The nanobody covered a face of a DUF4115 domain-containing protein from a Planctomycetota bacterium. This surface was built from several β-strands and their adjoining loops, and was largely uncharged, with small side chains, glycines and prolines surrounding a phenylalanine. All structures and effects on binding described here came from calculation, with none measured in an experiment.

Target sequence: MTPSLDPPIRAPSTVMEGGTLVVETAAGVKEVTIAIPGGGTRRVRVSNGRAEFLLPPGVRGGTPIFVGDGTKPVPFTTTVMVVGSP

Starting nanobody: QVQLQESGGGLVQAGGSLRLSCAASGSIASLDVVGWYRQAPGKQRELVAHSIGGDLTYYADSVKGRFTISRDNAKNTVYLQMNSLKPEDTAVYYCNAIALDPDFKLTHYWGQGTQVTVSS

Predicted starting complex, target first:
């Protein structure tokens, strides 16, 4: 048995307003969970090691997006910051 | 549960500096996002700065280059260093934190606010 050093999910540090967040996943991850302050929690299906999430309207720069792998009792979580266009 | 208490506000002349502090009752290292908002009379509360995780900071365009957010995990405190203050910075400043629980639900914590008044 070889323990994996790779995290179950990887996401970019930032995503543009109105953009699509692409989350890469390890094998076996079927779904990612996305939480946005004021925007609730979403579940996104993984396909070919990727989950894609189009940011809803009104998610502005400075907003943190939390992405998790759905593991219980404590999920692996990473955070993405929304940025405005230059 | 996290309780937040701001301090360091006051009256300052334009061009001056203030440092706001926000003491947290729980471990700040366990908070996913900490930050500062402000609200001027008759305006909506607006984001000033976030410290996201250990590595990322965000600043509103109106304060970039003048304000700096920082954390001191050993003192369980968040700071906002405000330099080159302008009358437009006059507002109540609120400390904010966001925690994500294991059920992937967000909890927002707010301080009670500290007044900053910048005179011309």

Residues were numbered sequentially along each chain, without an antibody numbering scheme. At the start, the binder's Asp32 and Val33 in CDR1 and Ile98, Leu100, Phe104 and Leu106 in CDR3 gathered around target Phe66. In CDR2, His50, Ile52, Leu56 and Tyr58 covered a neighbouring patch that included target Ser13, Gly61, Gly62, Thr79 and Met81, while framework Leu47 also touched Gly62. Each step made one or more substitutions in the baseline, the best design up to that point, and was judged against it.

The first step, Lys105Glu in CDR3, raised predicted affinity. Neither the lysine nor the glutamate held a steady contact with the target, and the only change nearby was that binder Leu106 left target Ala35. The charge reversal may have acted on the loop or through longer-range electrostatics, but the contacts did not explain the gain. Glu105 entered the baseline.

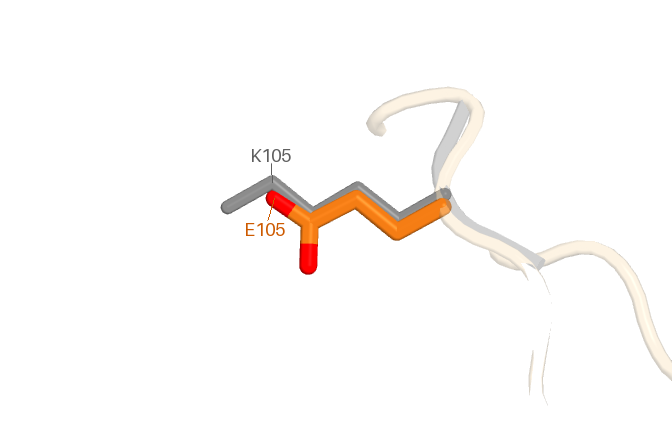
Lys105Glu, with no target residue close enough to draw; in the close-ups, old side chains are gray, new ones orange and target residues blue. Only one of the repeated predictions is pictured each time, with dashes for its possible hydrogen bonds; the text follows the consensus of the predictions, so the two can differ.

Asp32Leu, Leu100Phe, Pro102Leu and His108Phe together were predicted to be strongly deleterious. Binder Asp32 and Leu100 had rested against target Phe66, while Pro102 and His108 had only grazed the target, near Pro75 and Pro37 respectively. The variant could not be placed on the target with confidence, so its contacts were unknown. Crowding around Phe66 or loss of the proline's hold on CDR3 was plausible.

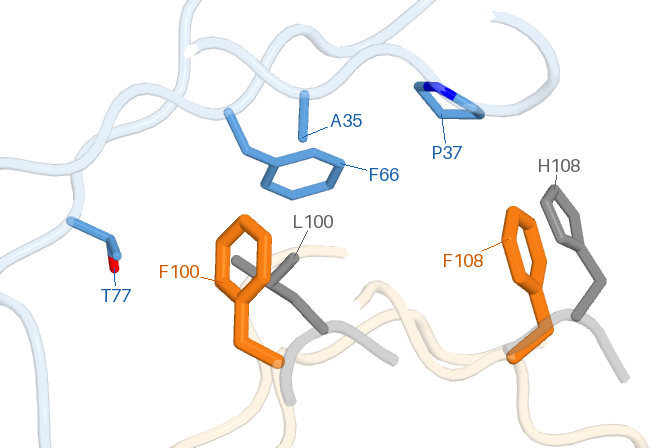
Leu100Phe and His108Phe with target Ala35, Pro37, Phe66 and Thr77.

With Asp32Gln, Tyr58Pro, Ile98Thr and Leu100Phe, predicted affinity fell sharply. The original residues at binder positions 32, 98 and 100 had all touched target Phe66, and Tyr58 had lain over target Gly61, Gly62 and Met81. No reliable binding mode emerged. Threonine offers less nonpolar surface than isoleucine and proline can disrupt a strand, but neither could be singled out.

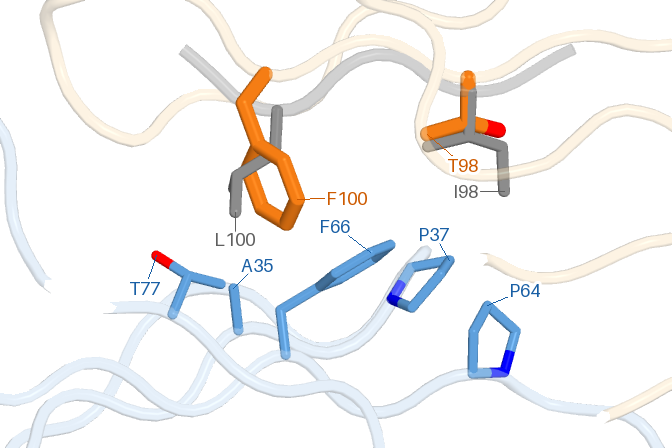
Leu100Phe and Ile98Thr, overlaid on the baseline pose, with target Ala35, Pro37, Pro64, Phe66 and Thr77.

Next came Leu56Phe, Tyr58Phe, Ile98Trp and Leu100Met, and a large drop in predicted affinity. The two CDR2 residues had shared target Met81, and the two CDR3 residues had shared target Phe66. The variant's placement was uncertain. All the replacements were hydrophobic, which suggested that nonpolar character was not enough without a matching shape.

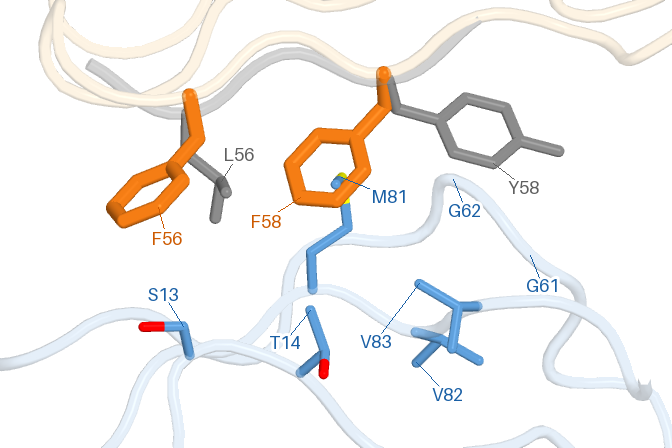
Tyr58Phe and Leu56Phe, overlaid on the baseline pose, with target Ser13, Gly61, Gly62 and Met81 among the residues drawn.

Tyr58Met alone was predicted to be highly deleterious. The tyrosine's contacts with target Gly61, Gly62 and Met81 gave way to a complex that could not be modelled with confidence. Glycines leave the backbone exposed, and a flat ring probably covered that surface better than a flexible methionine could.

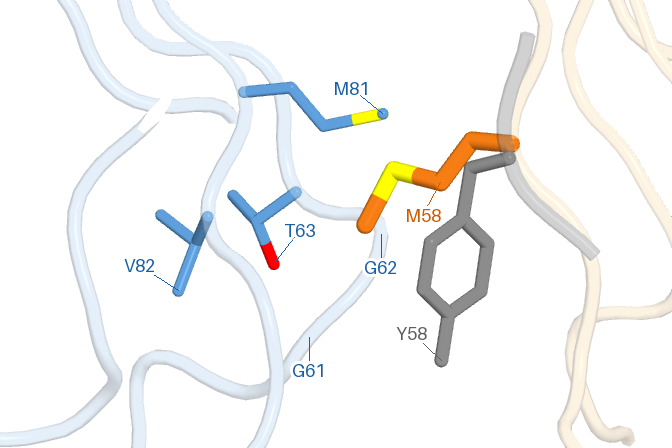
Tyr58Met, overlaid on the baseline pose, with target Gly61, Gly62, Thr63, Met81 and Val82.

Predicted affinity also fell steeply for Asp32Glu, Leu56Phe, Tyr58His and Leu106Phe, which yielded no dependable pose. This step altered both binder residues 56 and 58 beside target Met81, lengthened the acid next to target Phe66, and enlarged the leucine that had touched target Pro37 and Phe66. Losing Tyr58 may have contributed, although it was not separated from the rest.

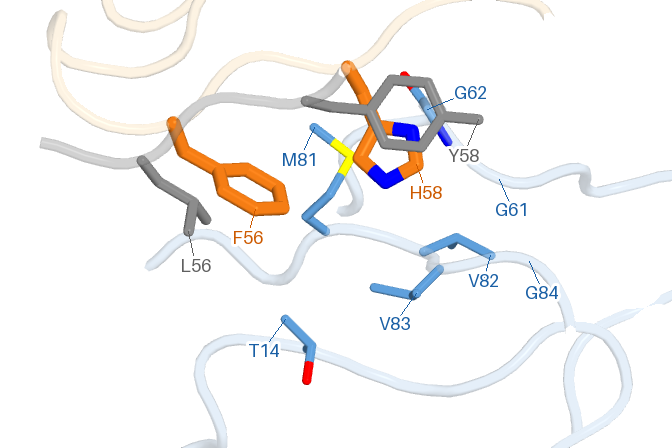
Tyr58His and Leu56Phe near target Gly61, Gly62, Met81 and their neighbours.

The single substitution Phe104Tyr in CDR3 lowered predicted affinity. The phenylalanine had nestled among target Thr33, Ile34, Ala35, Phe66, Val67, Gly68, Pro75 and Thr77, with its backbone hydrogen-bonded to target Thr41. Tyrosine kept that bond and added one to the backbone of target Gly70, while binder Asp103 gained a salt bridge to target Lys72. However, the ring lost Ile34, Ala35, Phe66, Val67 and Thr77. Accommodating the hydroxyl apparently moved it off its nonpolar seat, at a cost the polar contacts did not repay.

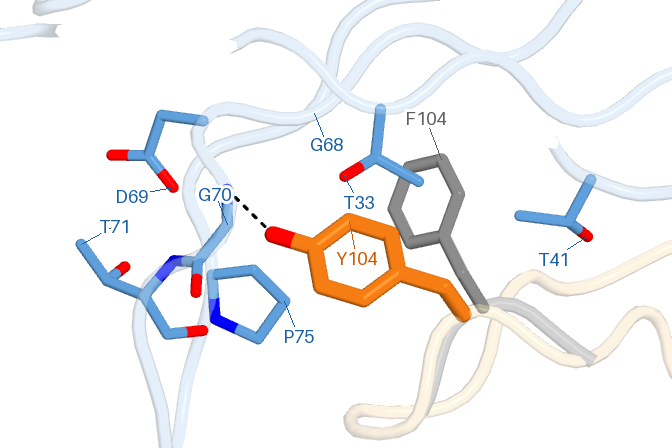
Phe104Tyr with target Thr33, Thr41, Gly68, Gly70, Pro75 and nearby residues.

Combining Val33Ile, Leu56Ile, Tyr58Arg and Phe104Val was predicted to be severely deleterious. Binder Val33 had touched target Pro64 and Phe66, and Leu56 had touched target Met81; no trustworthy pose showed what their replacements did. The step removed the rings at both 58 and 104, and valine was probably too short to fill the phenylalanine's place.

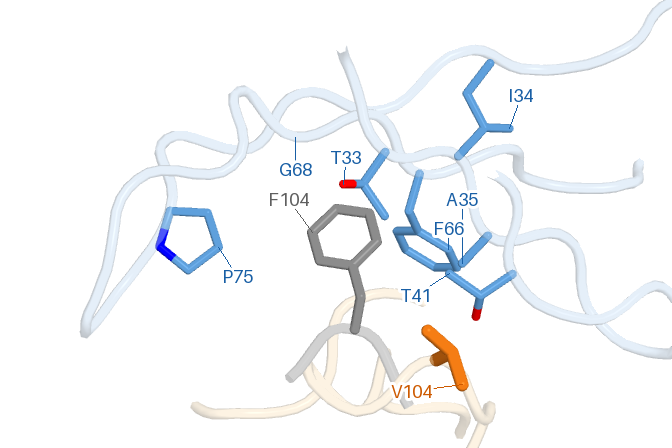
Phe104Val, overlaid on the baseline pose, with target Thr33, Ala35, Phe66, Pro75 and surrounding residues.

Asp32Asn with His108Tyr was predicted to be neutral. Asparagine leaned on target Phe66 as the similarly shaped aspartate had. Where binder His108 had only brushed target Pro37, tyrosine packed against it and hydrogen-bonded to the backbone of target Gly38. These added contacts brought no clear net benefit, and the baseline was left as it was.

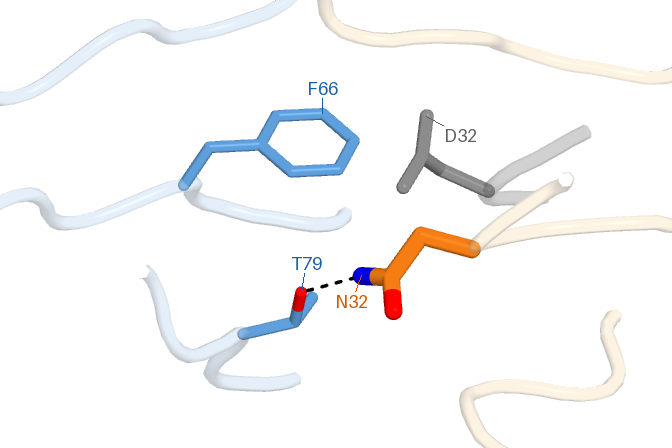
Asp32Asn with target Phe66 and Thr79.

Phe104Leu by itself sent predicted affinity far down. Of the ring's target partners, leucine retained only Thr33 and Pro75, and the backbone bond to Thr41 disappeared. Elsewhere, binder Leu106 regained target Ala35 and binder Ile52 lost target Pro64. A smaller, branched side chain seemed unable to span the surface that the ring had covered.

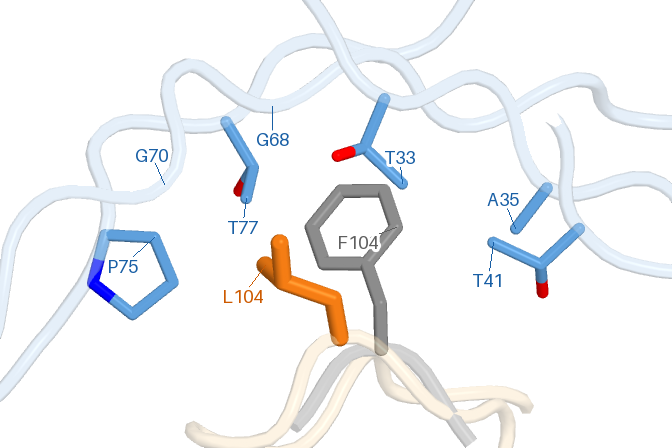
Phe104Leu with target Thr33, Ala35, Thr41, Gly68, Gly70, Pro75 and Thr77.

Predicted affinity rose with Asp32Asn, Ile52Leu, Leu56Arg and Asp101Ser. Binder Asn32 stayed on target Phe66. Leu52 kept target Thr79 and Met81 but released Pro64, which binder His50 picked up. At position 56, packing on Met81 was exchanged for a hydrogen bond from arginine to the backbone of target Thr79, a natural role for a long donor beside an exposed carbonyl. Position 101 had no steady contact before or after, and binder Leu106 extended onto target Ala35 and Ile36. The new bond may have helped, but no substitution was isolated, and all four were carried forward.

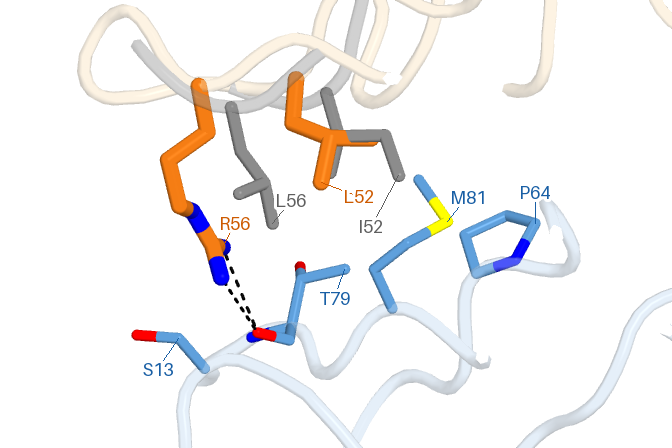
Ile52Leu and Leu56Arg with target Ser13, Pro64, Thr79 and Met81.

On this new baseline, Asn32Asp, Leu52Lys, Tyr58Trp and Phe104Tyr were predicted to be strongly deleterious, leaving the binding mode unresolved. Besides restoring the acid near target Phe66, the step put a charge where leucine had met target Thr79 and Met81, and enlarged the ring over target Gly61 and Gly62. Tyr104 had already been unfavorable alone, but its share of this loss was unknown.

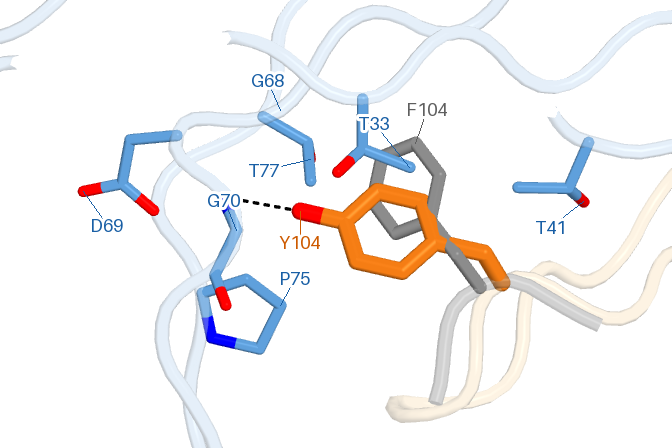
Phe104Tyr with target Thr33, Thr41, Gly68, Asp69, Gly70, Pro75 and Thr77.

Phe104Leu was then applied alone to the same baseline, and predicted affinity dropped steeply. This time leucine kept the backbone bond to target Thr41 and touched target Thr33, Gly68 and Pro75, while binder Leu100 reached target Thr77. Position 104 still lost Ile34, Ala35, Phe66, Val67 and Thr77. A large penalty with the bond intact pointed to side-chain packing as the likelier cause.

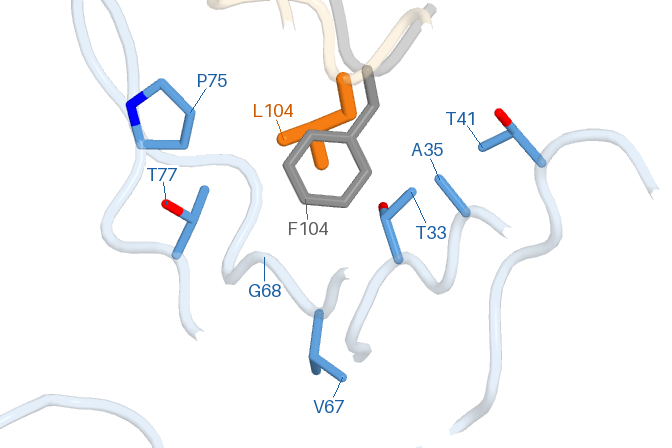
Phe104Leu with target Thr33, Ala35, Thr41, Val67, Gly68, Pro75 and Thr77.

For His50Val, Pro102Tyr, Phe104Thr and His108Trp, the predicted effect was again very deleterious, and no convincing complex was obtained. Binder His50 had hydrogen-bonded to the backbone of target Gly62, which a valine side chain cannot do, and threonine was a small, polar substitute for Phe104. Pro102 had skimmed target Pro73 and Pro75, and His108 had rested on target Pro37. Any of these changes could have contributed.

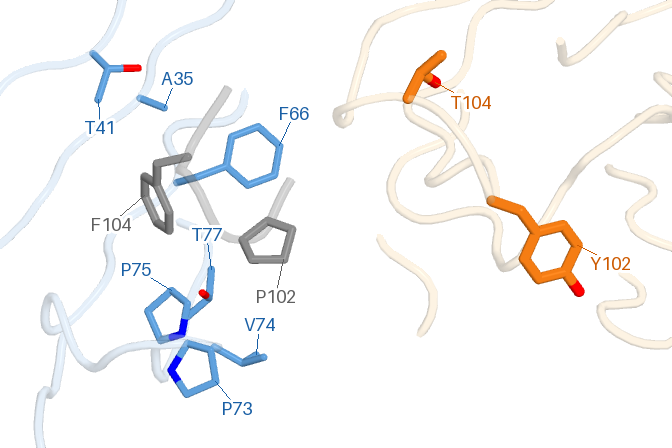
Phe104Thr and Pro102Tyr, overlaid on the baseline pose, with target Ala35, Phe66, Pro73, Pro75 and nearby residues.

Asn32Ala, Gly53Arg, Ser101Asp and His108Phe lowered predicted affinity greatly. The binder shifted on the target, with residue 32 moving from target Phe66 to Pro75. Arg53, replacing a glycine without steady contacts, bonded to the backbone of target Val74 and lay against Phe76. Phe108 spread from target Pro37 onto Ala35, Ile36 and Phe66, while position 101 remained free. The new contacts belonged to a different and apparently poorer arrangement, whose trigger could not be identified.

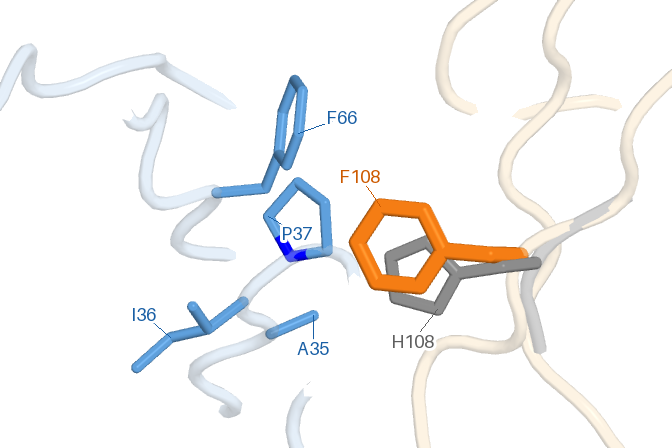
His108Phe, with the previous binder overlaid on the new pose, beside target Ala35, Ile36, Pro37 and Phe66.

A large fall in predicted affinity followed His50Arg, Tyr58Met, Leu100Ile and Phe104Tyr. Arg50 preserved the bond to target Gly62 and added packing on Met81, and Ile100 stayed on target Phe66. Met58 held Gly62 and Met81 but lost Gly61. Tyr104 again gave up Phe66 and neighbouring strand residues, bonding to the backbone of target Asp69 and Gly70. Binder Arg56 gained a further bond to target Thr79, while Asn32 left Phe66. As with Tyr104 alone, extra hydrogen bonds did not appear to make up for lost packing.

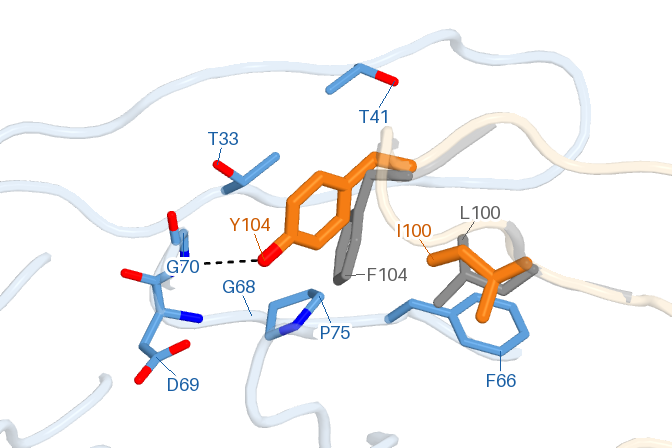
Phe104Tyr and Leu100Ile with target Thr33, Thr41, Phe66, Gly68, Asp69, Gly70 and Pro75.

On its own, Phe104Trp was predicted to be markedly deleterious. Tryptophan retained the backbone bond to target Thr41 and most of the packing, including target Phe66, but lost Ile34 and Pro75. That modest change did not fully account for so large a penalty. Together with leucine and tyrosine, it suggested a site closely matched to the size and shape of phenylalanine.

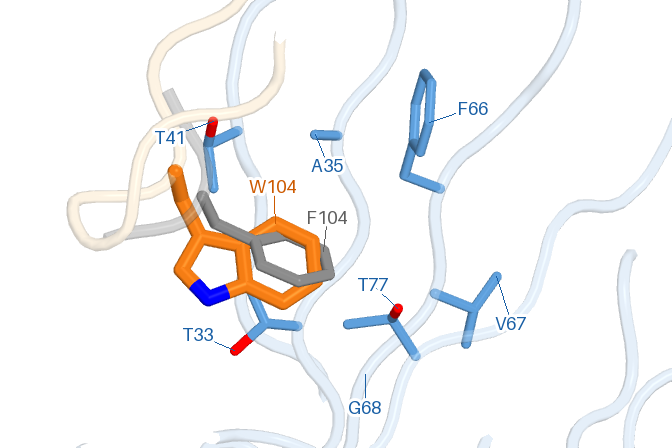
Phe104Trp with target Thr33, Ala35, Thr41, Phe66, Val67, Gly68 and Thr77.

Gly53Arg in CDR2 with Ala99Arg in CDR3 was predicted to be beneficial. Neither position made a steady target contact before or after, and binder His50 lost its packing on target Pro64, so the contacts offered no explanation. Arg53 had also been part of the shifted variant, and evidently did not force that outcome by itself. Both arginines joined the baseline.

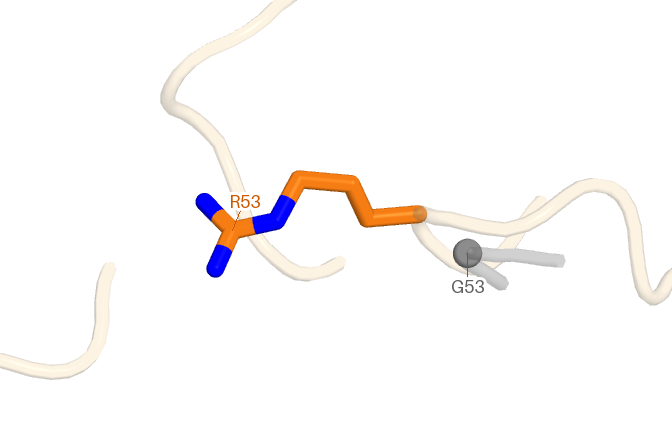
Gly53Arg, with no target residue near enough to be drawn.

This was the best design overall, carrying Asp32Asn, Ile52Leu, Gly53Arg, Leu56Arg, Ala99Arg, Asp101Ser and Lys105Glu. Its predicted affinity was far above that of the start, and its interface was modelled with confidence.

Final nanobody: QVQLQESGGGLVQAGGSLRLSCAASGSIASLNVVGWYRQAPGKQRELVAHSLRGDRTYYADSVKGRFTISRDNAKNTVYLQMNSLKPEDTAVYYCNAIRLSPDFELTHYWGQGTQVTVSS

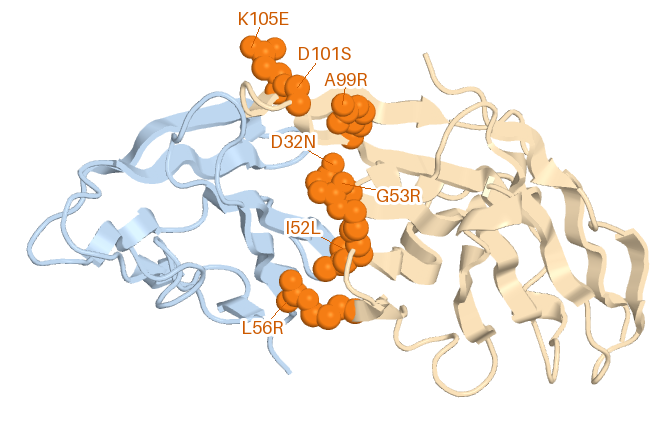
The final complex, with the target pale blue, the binder pale orange and side chains that differ from the start shown as orange spheres.

For this target, the predictions favored two aromatic anchors: binder Phe104 among target Ala35, Phe66, Pro75 and their neighbours, and binder Tyr58 across target Gly61, Gly62 and Met81. Aliphatic side chains at binder positions 33, 98, 100 and 106, along with Asn32, surrounded target Phe66, although none of these was varied alone. The best design also placed a leucine at 52 against target Thr79 and Met81, and met exposed target backbone with hydrogen-bonding side chains, His50 at Gly62 and Arg56 at Ser13 and Thr79. Every predicted gain kept both anchors and included changes at positions without steady contacts, namely 53, 99, 101 or 105. The predictions argued against making residue 104 smaller, larger or more polar, against replacing Tyr58, and against trading close nonpolar packing for extra hydrogen bonds.